# Changing a two-helix minibinder at an arginine-bearing site

An arginine stands out among the mostly small and nonpolar residues of this site on the target, a late embryogenesis abundant protein with an LEA-2 subgroup domain. The binder has 65 residues. All structures and binding effects here are inferred by computation, not observed.

Target: MKPWKLLTILLATCVVAACATSPRRVSEPAASIQQLSVAADGGWSVDVRVQNYSSVPMRFETITLELAVGGDAAGTLVSSTPITIGPESADVLTLTLAPSAQARLQVADALAAGRVLPYRIDGTLRAAPEDRGAARDYSVRRDSALSPVPGLPGVLR

Starting binder: PSEEEIKEILKKLRSIIRRAIRIVQRILKRSPSPSEKLISLLIILVQIRVVIEEIIEEIEKEENQ

Backbone model:
Amino acid sequence: MKPWKLLTILLATCVVAACATSPRRVSEPAASIQQLSVAADGGWSVDVRVQNYSSVPMRFETITLELAVGGDAAGTLVSSTPITIGPESADVLTLTLAPSAQARLQVADALAAGRVLPYRIDGTLRAAPEDRGAARDYSVRRDSALSPVPGLPGVLR
Amino acid sequence: PSEEEIKEILKKLRSIIRRAIRIVQRILKRSPSPSEKLISLLIILVQIRVVIEEIIEEIEKEENQ
Repeated sequence: MKPWKLLTILLATCVVAACATSPRRVSEPAASIQQLSVAADGGWSVDVRVQNYSSVPMRFETITLELAVGGDAAGTLVSSTPITIGPESADVLTLTLAPSAQARLQVADALAAGRVLPYRIDGTLRAAPEDRGAARDYSVRRDSALSPVPGLPGVLR
Repeated sequence: PSEEEIKEILKKLRSIIRRAIRIVQRILKRSPSPSEKLISLLIILVQIRVVIEEIIEEIEKEENQ
């Protein structure tokens, strides 16, 4: 085997190995609403999508999100049940909320009219890398919108 | 009752529900402190409207086959 062919094989092996060892990165997570459903008792079931942008699995310990719809404060979404989200991945948590009267009216009017309903989340995700590192509080803010789902009563996405 | 009679009854009911929605919305807009029970009624009326509209649509789709 010629010596330059061995060098070529070694260099190719090193390039592949370098690509397989991507740098460890912990990044700010994000949160958004995937779906809002009005329950029979008038409470809300809120599917919160949490995005882990880190290159490592992150263990989300607590979630505290202030929710506003149509400009009216609805209440606070809280979870203390830990969830681990893999690298560059998202997961959905279903949380319940007893909304303010003003927020209930905003949702009711949007559902009645079939209109887009703007929302804002503002709060904190407490998370730690699964491999190593202390838990940290990450501030999150999201301005977006939900639309009534045709054919699904009481549901916005 | 015939399928046409059922559809006509449902269309009348849809009209009544649509009117009730508008009335409840008007009352809630005028109130400085909106009633929780009226908000719940509005949500229920909208849900009923959606179901009625789906049933009418299904009947009309079957008629066009």

The arginine, R104, lies on a target helix with A101, L105, A108, D109, L111 and A112. Strand residue V38 and a loop bearing G151, P153 and G154 extend the site. Each trial changes the parent, the best binder so far.

## Trial 1: P to L at position 34

The binder's loop residue P34 has no steady target contact. Our model suggests that leucine here hinders recognition. No reliable pose emerges, so contacts cannot explain the loss.

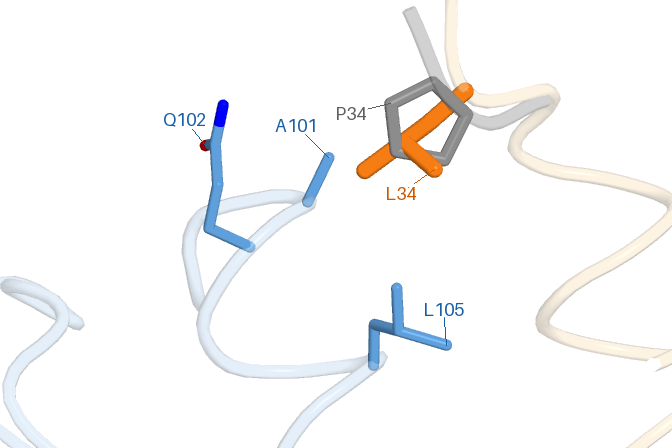
P to L at position 34 near target A101, Q102 and L105, with the old side chain gray, the new orange and the target blue. Throughout, dashed lines are the polar contacts of just the one model drawn; only those that persist from model to model count as bonds in the text.

## Trial 2: I to V at position 43, Q to L at 47, R to F at 49

On the binder's second helix, I43 touches target V38 and A108, Q47 meets P153, and R49 rests on A112, hydrogen-bonding to its backbone. Together the changes are expected to weaken binding. The pose is uncertain, though phenylalanine cannot supply arginine's side-chain hydrogen bond.

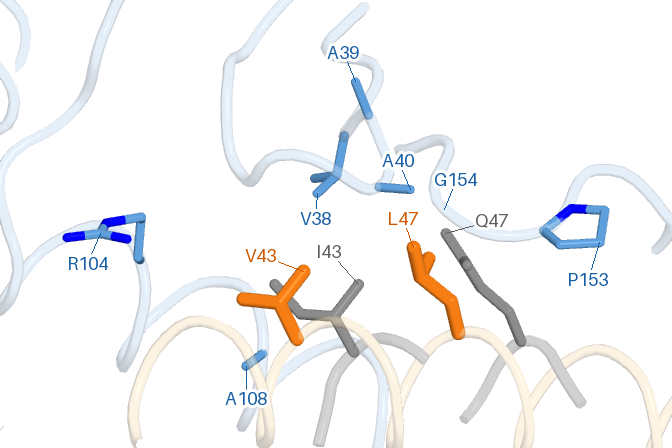
Q to L at position 47 and I to V at 43, with target V38, A108 and P153.

## Trial 3: I to V at position 39

I39, on the second helix, nestles against target A101, R104 and L105. Valine is a predicted loss for binding. No clear pose results, but one carbon fewer may leave this patch underfilled.

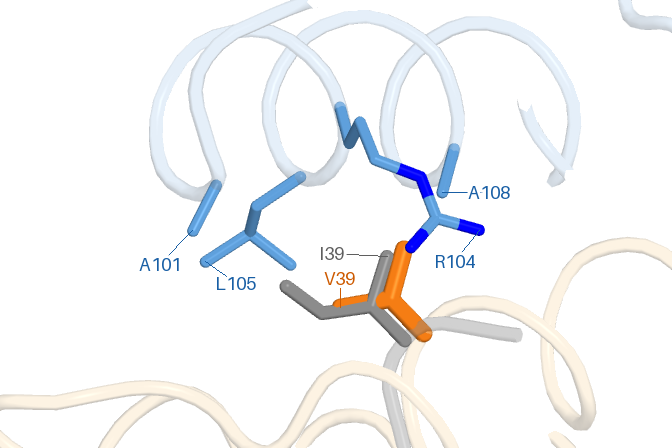
I to V at position 39, with target A101, R104 and L105.

## Trial 4: I to W at position 21, R to L at 49

I21, on the first helix, grazes target A112, whose backbone R49 engages. Carrying both changes, the binder is predicted to attach less firmly. Without a dependable pose, neither change can be singled out.

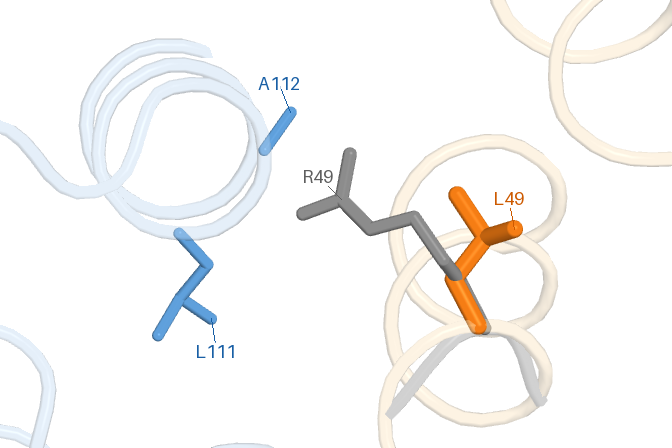
R to L at position 49, overlaid on the parent's pose, with target L111 and A112.

## Trial 5: E to D at position 36, S to W at 40, R to I at 49

On the second helix, E36 touches target A101, while S40 and R49 hydrogen-bond to R104 and A112, respectively. This variant's modelled association is disfavored relative to the parent's. Its placement is unresolved; giving up two hydrogen-bonding side chains may contribute.

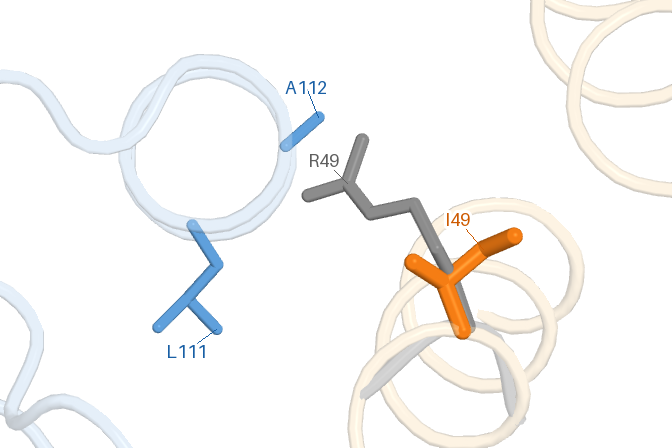
R to I at position 49, superimposed on the parent's pose, with target L111 and A112.

## Trial 6: Q to W at position 25, L to I at 28

On the first helix, Q25 brushes target D109 and A112, and L28 leans on L105. With these changes, predicted contact weakens. The pose is doubtful, but tryptophan's bulk or isoleucine's branching could fit poorly.

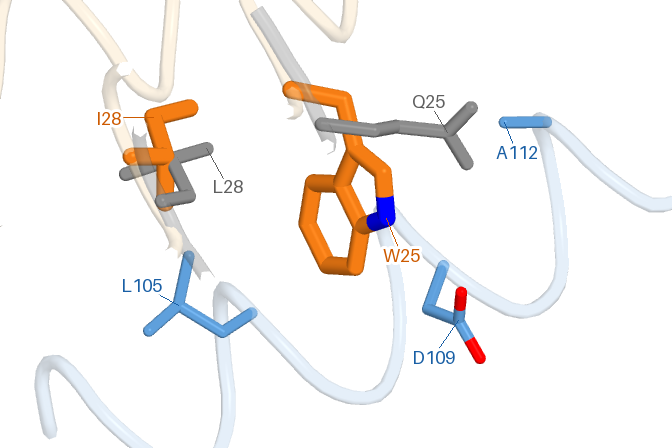
Q to W at position 25 and L to I at 28, with target L105, D109 and A112.

## Trial 7: E to Y at position 36, I to Y at 39

E36 and I39 both touch target A101. Our model suggests that two tyrosines hinder recognition. No trustworthy pose appears; the rings may crowd the target helix.

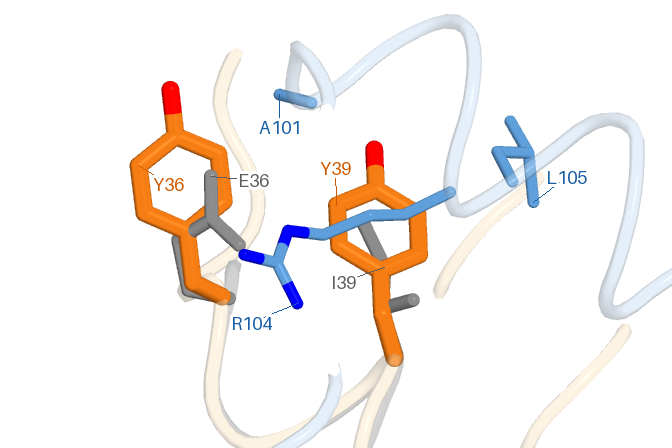
Tyrosines at positions 36 and 39, with target A101, R104 and L105.

## Trial 8: Q to W at position 25, I to F at 39

Q25 skims target D109 and A112, while I39 covers the patch around L105. The pair is expected to weaken binding greatly. Aromatic bulk is again a possible cause, with no firm pose to confirm it.

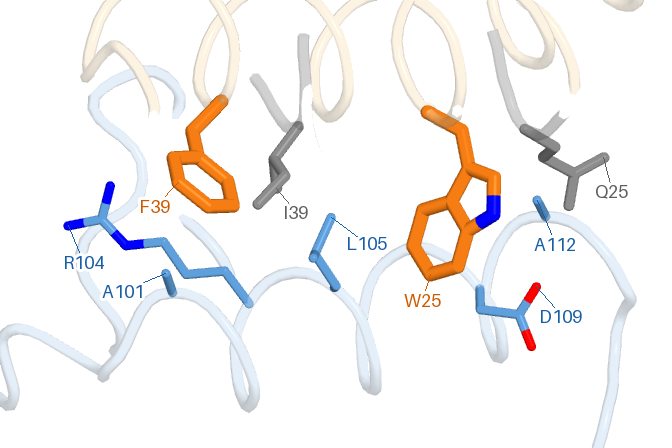
I to F at position 39 and Q to W at 25, with target R104, L105 and D109.

## Trial 9: L to E at position 28, E to D at 36, I to M at 39

L28 and I39 share target L105, and E36 meets A101. The combination is a computed loss for binding. The pose is unsettled, although a charge at 28 would plausibly suit the target's leucine poorly.

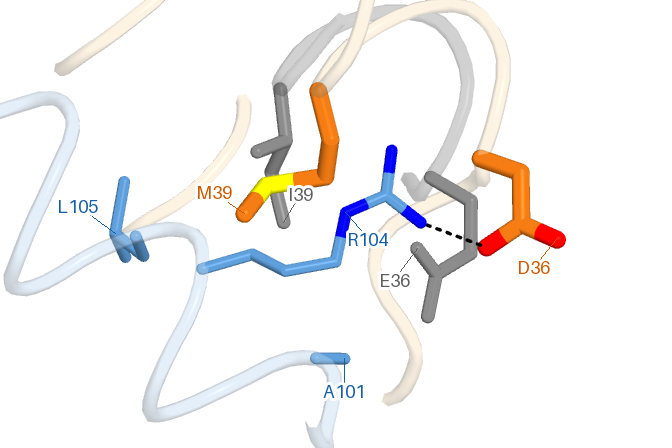
I to M at position 39 and E to D at 36, with target A101, R104 and L105.

## Trial 10: L to M at position 28, P to L at 34, Q to L at 47

L28 touches target L105, P34 has no regular partner, and Q47 touches P153. Carrying these changes, the binder is predicted to attach far less firmly. No credible pose shows why.

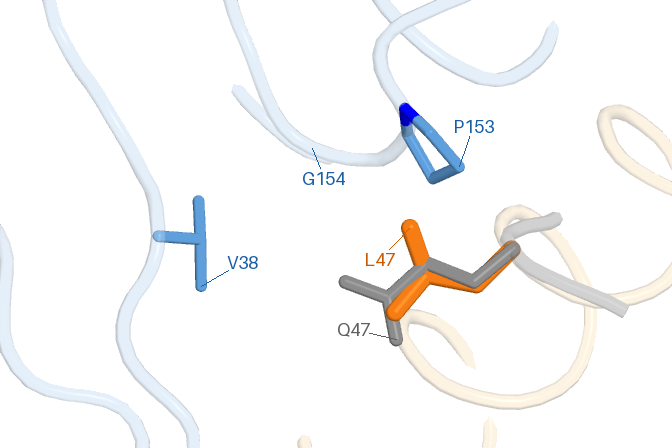
Q to L at position 47, with target V38, P153 and G154.

## Trial 11: E to R at position 36, I to V at 43, R to F at 49

E36 contacts target A101, I43 contacts V38 and A108, and R49 engages A112. The variant's predicted association is disfavored. Its pose is unclear, though arginine at 36 might repel target R104. The starting binder remains the parent.

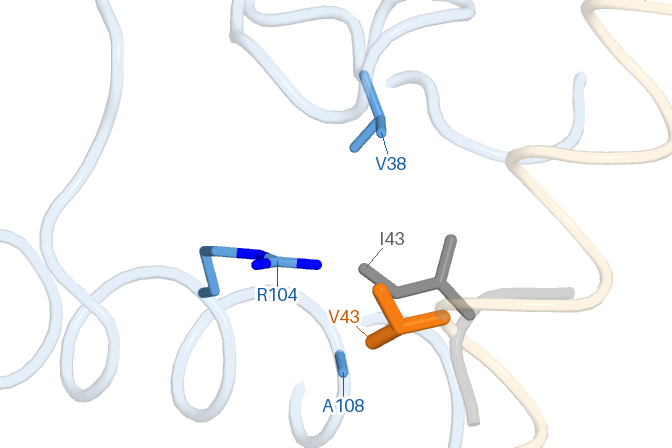
I to V at position 43, with target V38, R104 and A108.

## Trial 12: K to H at position 29, E to D at 36

K29, on the first helix, makes no lasting target contact, and E36 rests on target A101. With both changes, modelled contact strengthens greatly, and this becomes the parent.

H29 lies against target L105 and hydrogen-bonds to D109. D36 forms a salt bridge and a backbone hydrogen bond with R104. The pair probably anchors the binder at both charges on the target helix. Neither change is tested alone, and D36 also appears in two losing combinations.

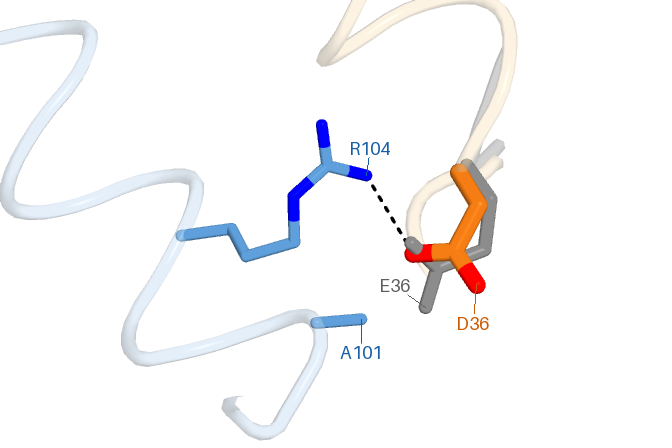
E to D at position 36, with target A101 and R104.

## Trial 13: P to L at position 34, Q to L at 47, E to D at 53

In this parent, P34 touches target Q102 and L105, Q47 meets P153, and second-helix E53 has no steady partner. Our model suggests that the trio enhances recognition, and all three carry forward.

L34 additionally reaches target A101, L47 stays on P153, and D53 remains unengaged. D36 loses its backbone hydrogen bond, and I43 leaves target A108. Added nonpolar packing may outweigh these losses. Leucine at 34 fares worse in the starting binder, so any benefit seems to depend on its surroundings.

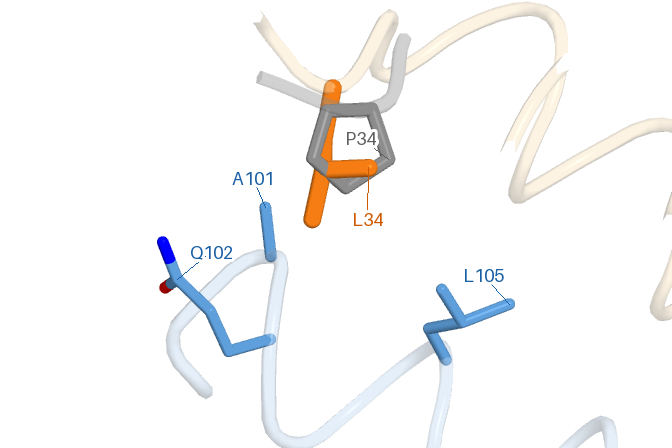
P to L at position 34, with target A101, Q102 and L105.

## Trial 14: Q to R at position 25

Q25 now hydrogen-bonds to target D109. Arginine is expected to weaken binding greatly. R25 forms a salt bridge with D109, and binder R49 gains contacts with target L111 and A112. However, R25 also approaches the target's R115, and repulsion between like charges may outweigh those gains.

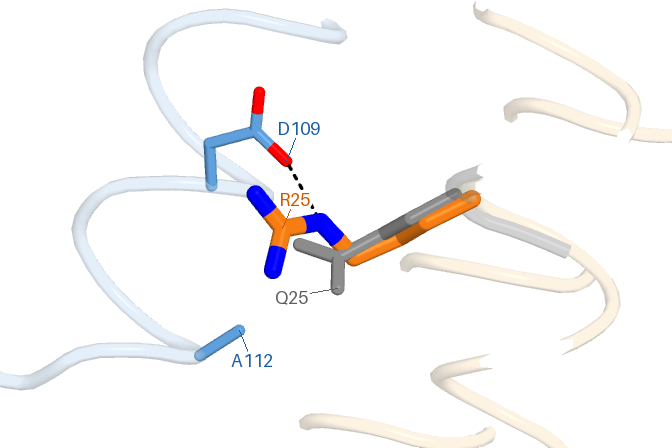
Q to R at position 25, with target D109 and A112.

## Trial 15: V to Q at position 50

V50, on the second helix, sits against target P153. Glutamine is a predicted gain for binding and joins the parent. Q50 keeps that contact and hydrogen-bonds to the backbone of target G154, suggesting that a longer, polar side chain suits this loop. Binder R49 also gains a hydrogen bond to the target's L111 backbone, while I43 leaves V38.

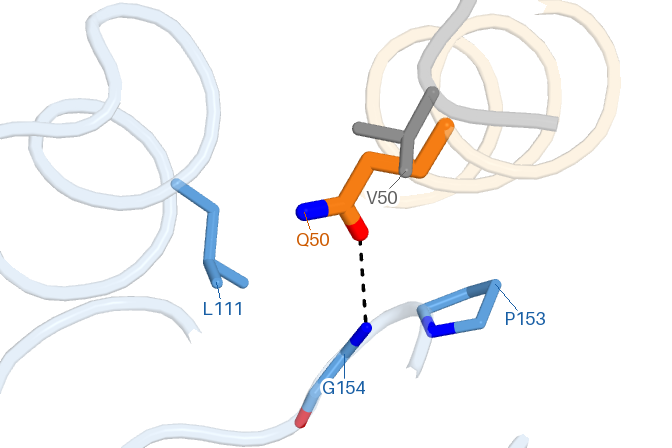
V to Q at position 50, with target L111, P153 and G154.

## Trial 16: R to M at position 49

R49 hydrogen-bonds to the backbone of target L111 and A112. Carrying methionine, the binder is predicted to attach about as firmly, and the parent stays. M49 lies against A112, so nonpolar packing may offset the lost bonds.

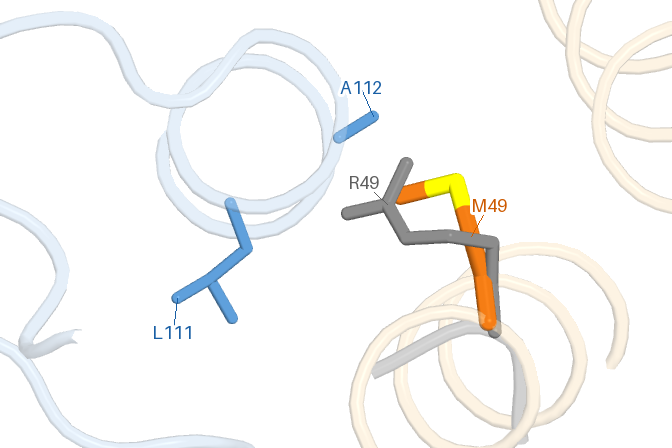
R to M at position 49, with target L111 and A112.

## Trial 17: L to Q at position 28, I to V at 39, L to A at 42

L28 covers target L105, I39 meets A101 and R104, and second-helix L42 covers A108. The variant's computed association is strongly disfavored. No convincing pose remains, perhaps because three nonpolar contacts are eroded at once.

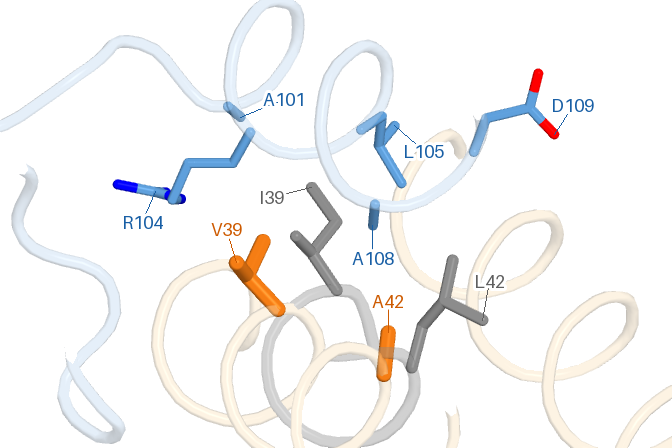
I to V at position 39 and L to A at 42, with target A101, R104 and A108.

## Trial 18: I to T at position 21, R to Q at 49

I21 lightly touches target A112, and R49 bonds to the L111 and A112 backbone. With both changes, predicted contact weakens. T21 still grazes A112, but Q49 holds no steady contact. Having neither arginine's bonds nor methionine's packing may explain the loss, although threonine could contribute.

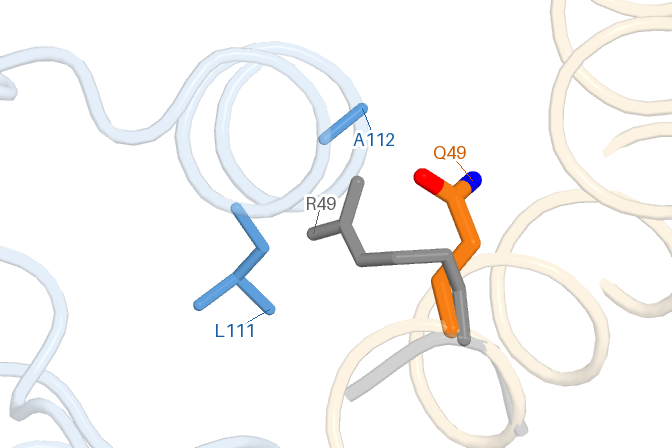
R to Q at position 49, with target L111 and A112.

## The resulting design

The best binder comes from trial 15 and carries H29, L34, D36, L47, Q50 and D53. Its interface is modelled with confidence, and its predicted binding is far better than at the start.

Final binder: PSEEEIKEILKKLRSIIRRAIRIVQRILHRSPSLSDKLISLLIILVLIRQVIDEIIEEIEKEENQ

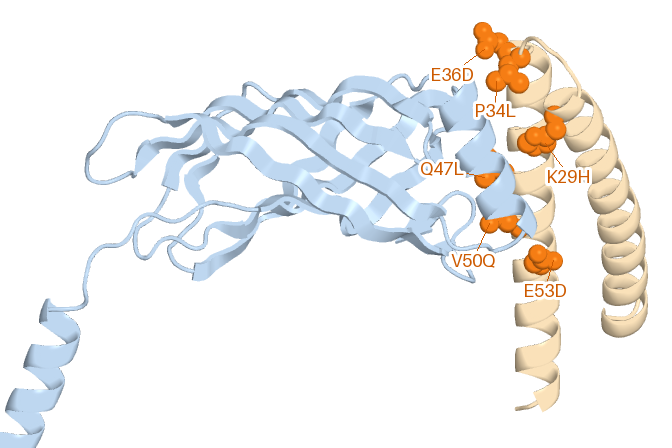
The final complex, with the target pale blue, the binder pale orange and changed side chains as orange spheres.

## What the target wants

The predictions favor aliphatic side chains along the target helix: binder L28 on L105, L34 on A101 and L105, I39 on A101 and R104, L42 on A108, and V46 on L111 and A112. Polar partners flank them, with binder D36 and S40 engaging target R104, and Q25 and H29 hydrogen-bonding to D109.

Position 49 appears to need a long side chain that either bonds to the target backbone or packs against it. At the target's loop, binder L47, Q50 and V51 gather around P153, with Q50's amide reaching the G154 backbone.

The predictions disfavor arginine at 25, shortening I39 and thinning several nonpolar contacts together. Aromatic replacements at 21, 25, 36, 39, 40 and 49 also warrant caution, though they appear only in combinations.